# Reading a nanobody interface with a Spo0E family phosphatase

The starting design is a 118-residue nanobody that sits across two helical stretches of its target and the loop between them. The target is a Bacillus aspartyl-phosphate phosphatase of the Spo0E family.

Target sequence: MLMAKLNDLIENKKLKLVELVKKHGFSHTKVLHLSQEIDKLINKYMIIKKEPYNSRVQSEQIHKINKENNLII

Starting design: QVQLQESGGGLVQPGGSLRLSCIASGRTSSLHMAGWFRQVPGKERTFVSGIRWNSGDTYYVNSVKGRFTISRDRAKNTVYLQMNSLKPEDTAVYYCAAGLYGSGTEYWGQGTQVTVSS

Structure prediction before any mutation:
Amino acid sequence: MLMAKLNDLIENKKLKLVELVKKHGFSHTKVLHLSQEIDKLINKYMIIKKEPYNSRVQSEQIHKINKENNLII
Amino acid sequence: QVQLQESGGGLVQPGGSLRLSCIASGRTSSLHMAGWFRQVPGKERTFVSGIRWNSGDTYYVNSVKGRFTISRDRAKNTVYLQMNSLKPEDTAVYYCAAGLYGSGTEYWGQGTQVTVSS
Repeated sequence: MLMAKLNDLIENKKLKLVELVKKHGFSHTKVLHLSQEIDKLINKYMIIKKEPYNSRVQSEQIHKINKENNLII
Repeated sequence: QVQLQESGGGLVQPGGSLRLSCIASGRTSSLHMAGWFRQVPGKERTFVSGIRWNSGDTYYVNSVKGRFTISRDRAKNTVYLQMNSLKPEDTAVYYCAAGLYGSGTEYWGQGTQVTVSS
């Protein structure tokens, strides 16, 4: 669900970038800003894809277990 | 500044393939995006494909998706356009273009003719 929504957002913004490039070329400020935004989203997508259970889910589950049981530190 | 030189155009039959190359020289350290535009006589130059220089992320107009592939070799400062399944409507002069960070100036090559004819 999260990965699919992030992918849809990236693809939608890539379609918008193509329209800006058609209108303004590569050097326009709007093209630079949107292309940098897309790069940040792709980087986030690749980080989540490589470690989907390692950084967020496991950490959240361990934290939740520790909080609820007070035995697991 | 940046100089761009295209090569690889030519005459090809429908369904054929060509590979365009564009060598960038000069102050290329701040390239942000490079790619290809094309122009048919009497019409405006139109975007075909682009690539983000650092990330390598690629962009295409719908009419060329699945047929054209853009790539770059950062060590050679070269952008490529592999054109497969060519159609007569792909006939145009193809221009390499580049944009730099911190500059509103767009750099252009002199163009290379691609002709798709039976």

All structures and binding changes here come from a computational model and are not measured. Residues are numbered sequentially along each chain, without an antibody numbering scheme.

The binder's Met33, Phe37, Phe47 and Ala97 surround Phe26 in the target's loop, whose backbone forms hydrogen bonds with binder His32 and Glu106. Along the helices, the binder's Arg52 pairs with target Asp39 and its Asp57 with target Lys14, while its Tyr59 lies against target Lys14, Leu17 and Val18. Each variant is compared with the working design, the best found so far.

## 1. G35D, G50S and L100P

Do G35D, G50S and L100P make a better or a worse binder?

Result: A far worse binder is predicted, so the starting design stays.

Binder Gly35 in CDR1 and Gly50 in CDR2 graze target Phe26, while Leu100 in CDR3 has no steady contact. The variant cannot be placed reliably. Polar side chains may crowd the space around the target's ring, though proline could also distort CDR3.

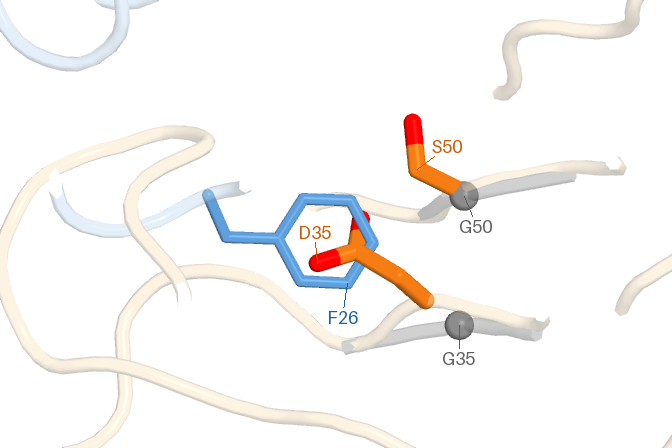
G35D and G50S near target Phe26, laid onto the earlier pose, with old side chains gray, new ones orange and target residues blue. Only one of the repeated predictions is pictured each time, with dashes for its possible hydrogen bonds; the text follows the consensus of the predictions, so the two can differ.

## 2. Y59D and Y101E

Does the variant with Y59D and Y101E gain or lose affinity?

Result: It gains predicted affinity and becomes the working design.

In CDR2, Asp59 gives up the tyrosine's packing against target Lys14 and Leu17, keeps Val18, and forms a salt bridge with Lys14. In CDR3, Tyr101 rests on target Leu32, whereas Glu101 only brushes Leu32 and Gln36. The new charge pair is a tempting explanation, but this comparison cannot separate the replacements.

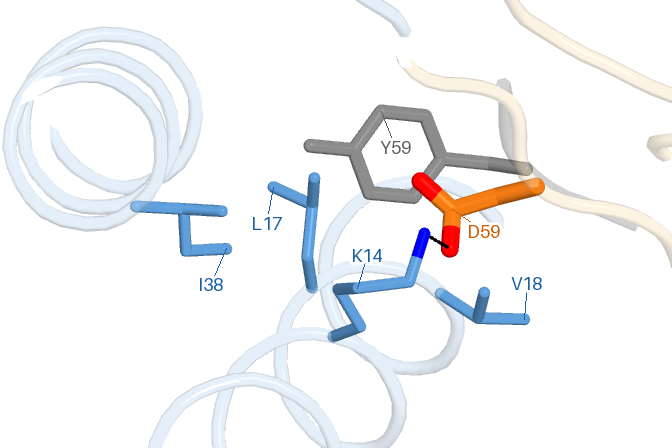
Y59D beside target Lys14, Leu17, Val18 and Ile38.

## 3. G35F, G50S and G102D

Would G35F, G50S and G102D be preferred over the working design?

Result: No, the working design is expected to bind far better.

Binder Gly35 and Gly50 border target Phe26, and Gly102 in CDR3 skims target Leu32. No dependable pose emerges. Phenylalanine suits an aromatic neighbour chemically, so room may be the limitation at binder position 35, although the other replacements could be responsible.

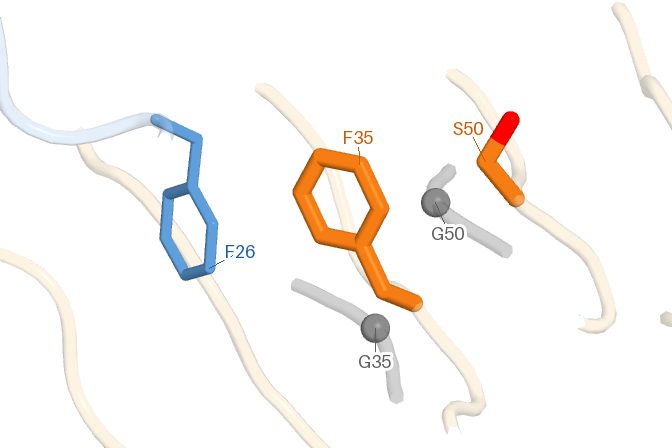
G35F and G50S beside target Phe26.

## 4. R52S, T58N and T105D

Is the binder better or worse with R52S, T58N and T105D?

Result: It is modelled as far worse and is set aside.

In the working design, binder Arg52 lies against target Ser35 and forms a salt bridge with Asp39. The backbones of binder Thr58 and Thr105 hydrogen-bond to target Lys14 and Ser27, respectively. The variant's placement is uncertain, but serine lacks arginine's reach and charge, which plausibly contributes to the loss.

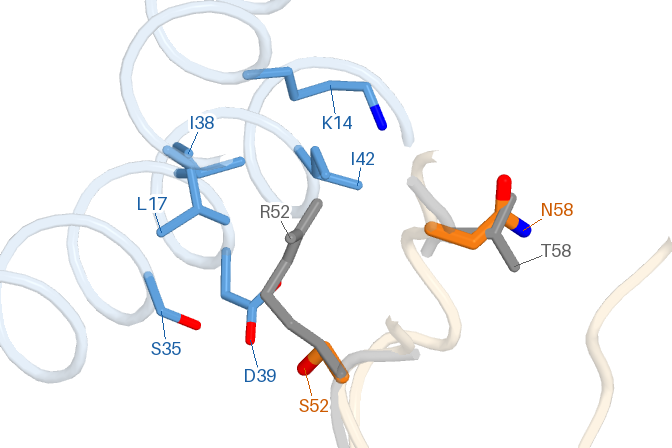
R52S and T58N laid onto the earlier pose, with target Lys14, Leu17, Ser35, Ile38, Asp39 and Ile42.

## 5. A34P, D57S and G104A

Does affinity rise or fall with A34P, D57S and G104A?

Result: Predicted affinity falls sharply, and none of them is kept.

Binder Ser57 hydrogen-bonds to target Lys14, replacing a salt bridge there and packing against Ile42. In CDR3, Ala104 adds a backbone hydrogen bond to target Ser27. Binder Pro34, like alanine, hardly reaches target Phe26. These contacts do not explain so large a loss; proline may strain the CDR1 backbone.

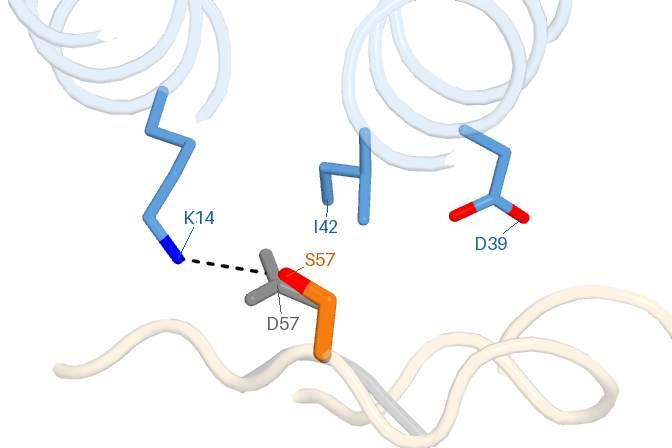
D57S with target Lys14, Asp39 and Ile42.

## 6. S55L

Would the S55L variant engage the target better than the working design?

Result: No, the two are predicted to bind about equally, so serine stays.

Ser55 in CDR2 hydrogen-bonds to target Asp39, whereas leucine leans against Asp39 and Ile42. The added packing may roughly repay the lost polar contact.

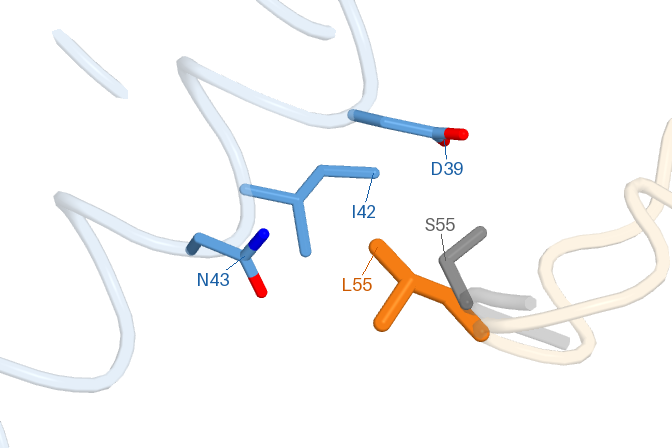
S55L with target Asp39, Ile42 and Asn43.

## 7. D59Y

Does D59Y make this a better or a worse binder?

Result: A better binder is predicted, and it becomes the working design.

The binder's restored Tyr59 trades the salt bridge for packing across target Lys14, Leu17, Val18 and Ile38. This largely nonpolar patch appears to prefer a broad ring to a charge. Elsewhere, binder Glu101 settles against target Leu32, and binder Asp57 comes close to the similarly charged target Asp39. Only Y101E now differs from the start, suggesting that it supplies the gain in variant 2.

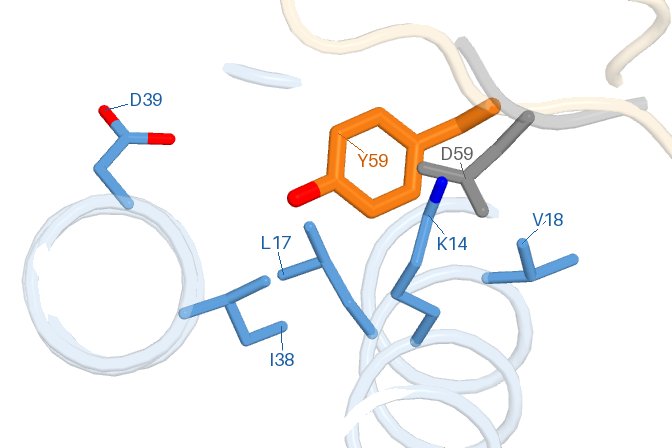
D59Y with target Lys14, Leu17, Val18, Ile38 and Asp39.

## 8. H32L, G104P and T105S

Is affinity gained or lost with H32L, G104P and T105S?

Result: Much of the computed affinity is lost, and the working design stands.

Leucine at binder position 32 in CDR1 touches target Leu32 and Gln36, but cannot make histidine's hydrogen bond to the Phe26 backbone. Binder Ser105 loses the backbone bond to target Ser27, which Pro104 only grazes. Binder Ser55 also loses its bond to target Asp39. Weaker polar anchoring may explain the drop, with no single replacement isolated.

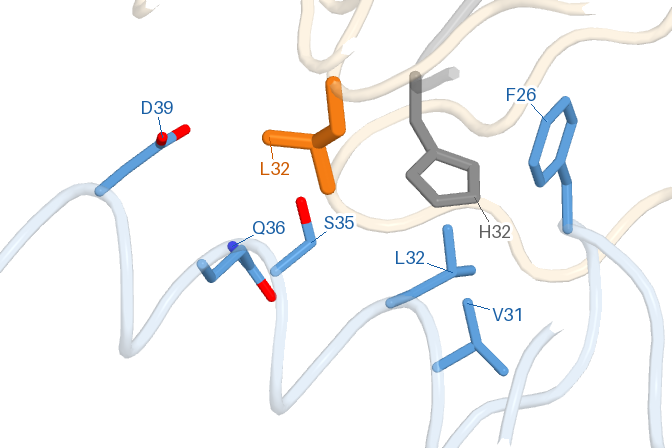
H32L with target Phe26, Val31, Leu32, Ser35, Gln36 and Asp39.

## 9. G35D, G104Y and E106D

Should a variant carrying G35D, G104Y and E106D replace the working design?

Result: No, its predicted binding is far worse.

No reliable pose is found, so only the old contacts offer clues. Binder Asp35 could bury a charge beside target Phe26, and Tyr104 adds bulk near target Ser27. Shortening binder Glu106 might also disturb its hold on target Gly25 and Phe26.

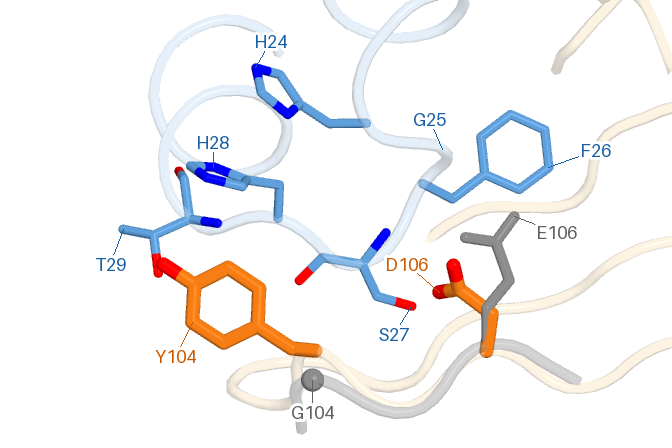
E106D and G104Y laid onto the earlier pose, with target residues His24 through Thr29.

## 10. E101Y and S103G

Do E101Y and S103G leave the binder better or worse?

Result: It is worse in the prediction, and the pair is dropped.

Binder Glu101 rests against target Leu32, whereas tyrosine here only skims Gln36. Binder Gly103 makes faint contact with target Ser27 and Leu32. Its neighbour Gly104 gains a backbone bond with target Ser27, but binder Arg52 loses packing against target Asp39. Lost packing or a more flexible CDR3 may outweigh the new bond.

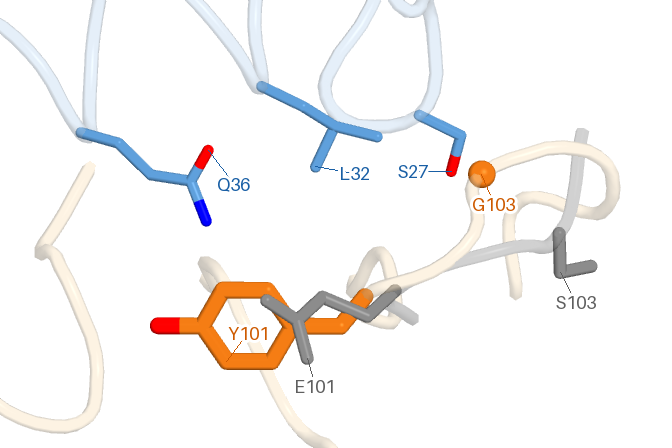
E101Y and S103G with target Ser27, Leu32 and Gln36.

## 11. D57G, E101Y and G104P

Does the variant with D57G, E101Y and G104P gain or lose affinity?

Result: It gains predicted affinity, and all three replacements enter the working design.

Binder Gly57 gives up contact with target Ile42 but removes a negative charge near target Asp39. In CDR3, Tyr101 lies against target Leu32, Pro104 grazes target Ser27, and Glu106 gains hydrogen bonds to that serine's backbone and side chain. Less repulsion and a stiffer loop are both plausible causes, though neither is tested alone.

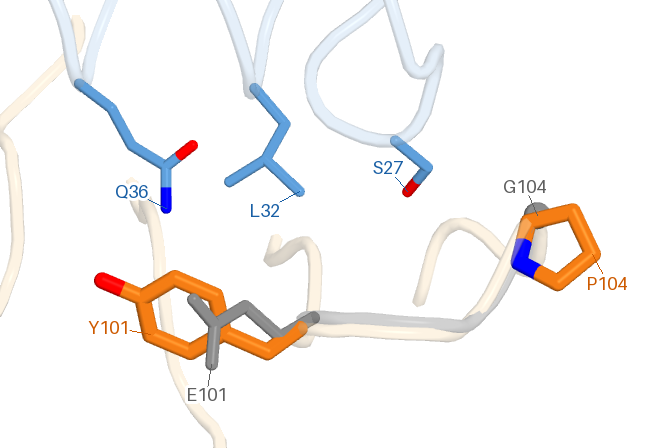
E101Y and G104P with target Ser27, Leu32 and Gln36.

## 12. Y59D

Would Y59D on its own be preferred over the working design?

Result: No, the working design is modelled to bind far better.

The replacement removes the binder ring covering target Lys14, Leu17, Val18 and Ile38, and leaves no trustworthy pose. As in variant 7, tyrosine beats aspartate when nothing else changes. Variant 2 thus shows how an unfavorable replacement can travel inside a favorable combination.

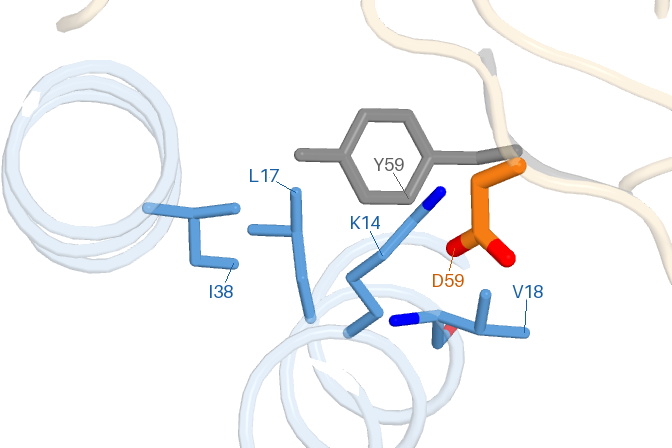
Y59D laid onto the earlier pose, with target Lys14, Leu17, Val18 and Ile38.

## 13. R52N

Does R52N yield a better or a worse binder?

Result: A far worse binder is predicted, so arginine stays.

Binder Asn52 can hydrogen-bond to target Ser35 and Asp39, but loses arginine's packing against both and its salt bridge with Asp39. Farther away, binder His32 loses its bond to target Phe26, and binder Tyr59 its contact with target Ile38. Neutral hydrogen bonds appear a poor substitute for a long, positive side chain here.

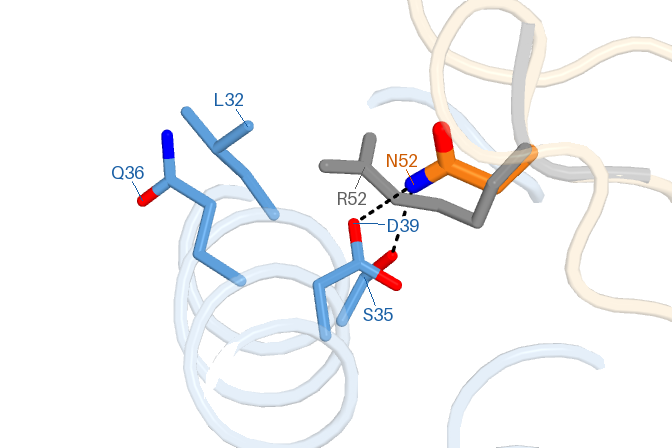
R52N with target Leu32, Ser35, Gln36 and Asp39.

## 14. G35H and S103Y

Do G35H and S103Y raise or lower affinity?

Result: They greatly lower the expected affinity and are not kept.

Binder Gly35 and Ser103 lightly touch target Phe26 and Ser27, respectively. With rings at both positions, the variant has no convincing placement. Either could obstruct the target's loop, and crowding at binder position 35 would fit the earlier variants there.

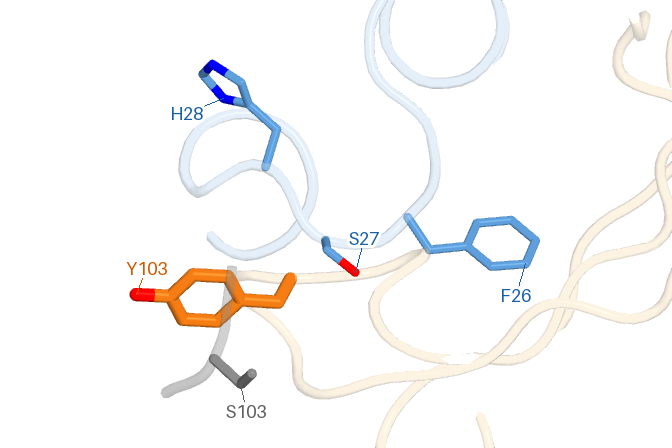
S103Y laid onto the earlier pose, with target Phe26, Ser27 and His28.

## 15. H32L and G35M

Would H32L with G35M be favored over the working design?

Result: No, the working design has far better computed binding.

Leucine cannot supply the hydrogen bond from binder His32 to the target's Phe26 backbone, and methionine adds bulk where binder Gly35 borders that same residue. Both could hurt, but the pose is too uncertain to show how.

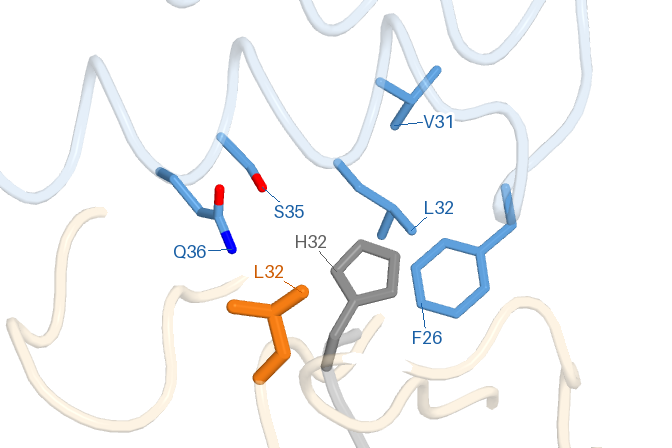
H32L with target Phe26, Val31, Leu32, Ser35 and Gln36.

## 16. Y59W and E106D

Is the binder better or worse with Y59W and E106D?

Result: It is predicted to be far worse, and the working design stays.

Binder Trp59 covers target Lys14, Leu17 and Val18 but misses Ile38, while binder Asp106 keeps the hydrogen bonds to the target's loop. Binder Phe47 loses target Lys22, although new contacts appear, including a salt bridge from binder Lys65 to target Glu11. The contacts do not readily explain a loss this large.

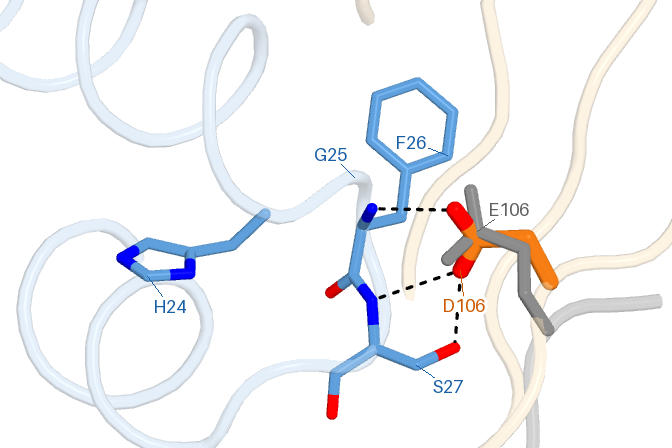
E106D with target His24, Gly25, Phe26 and Ser27.

## What this target wants from a binder

The best design overall is variant 11, which has a confidently modelled interface and is predicted to bind far better than the start. With both tyrosines restored, its only net replacements are D57G and G104P.

Final design: QVQLQESGGGLVQPGGSLRLSCIASGRTSSLHMAGWFRQVPGKERTFVSGIRWNSGGTYYVNSVKGRFTISRDRAKNTVYLQMNSLKPEDTAVYYCAAGLYGSPTEYWGQGTQVTVSS

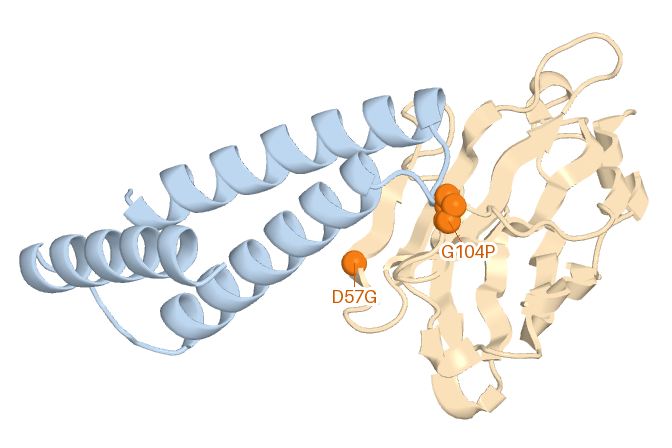
The final complex, with the target pale blue, the binder pale orange and side chains that differ from the start as orange spheres.

The predictions favor a nonpolar pocket for target Phe26, built from binder Met33, Phe37, Phe47 and Ala97, with binder His32 and Glu106 hydrogen-bonding to the target's loop. They also favor keeping glycine at binder positions 35 and 50. Every variant that adds a side chain there fares far worse, although each carries other replacements too.

Along the helices, the clearest predicted preferences are for the binder's long, positive Arg52 opposite target Asp39 and its Tyr59 on the patch around target Val18. Binder position 55 accepts serine or leucine, and either glutamate or tyrosine at 101 can rest on target Leu32. Binder Gly57 and Pro104 are favored together, perhaps for easing repulsion and steadying CDR3, but neither is shown to help alone.

The predictions argue against crowding the pocket for target Phe26, giving up hydrogen bonds to its loop, or exchanging binder Arg52 or Tyr59 for short polar side chains.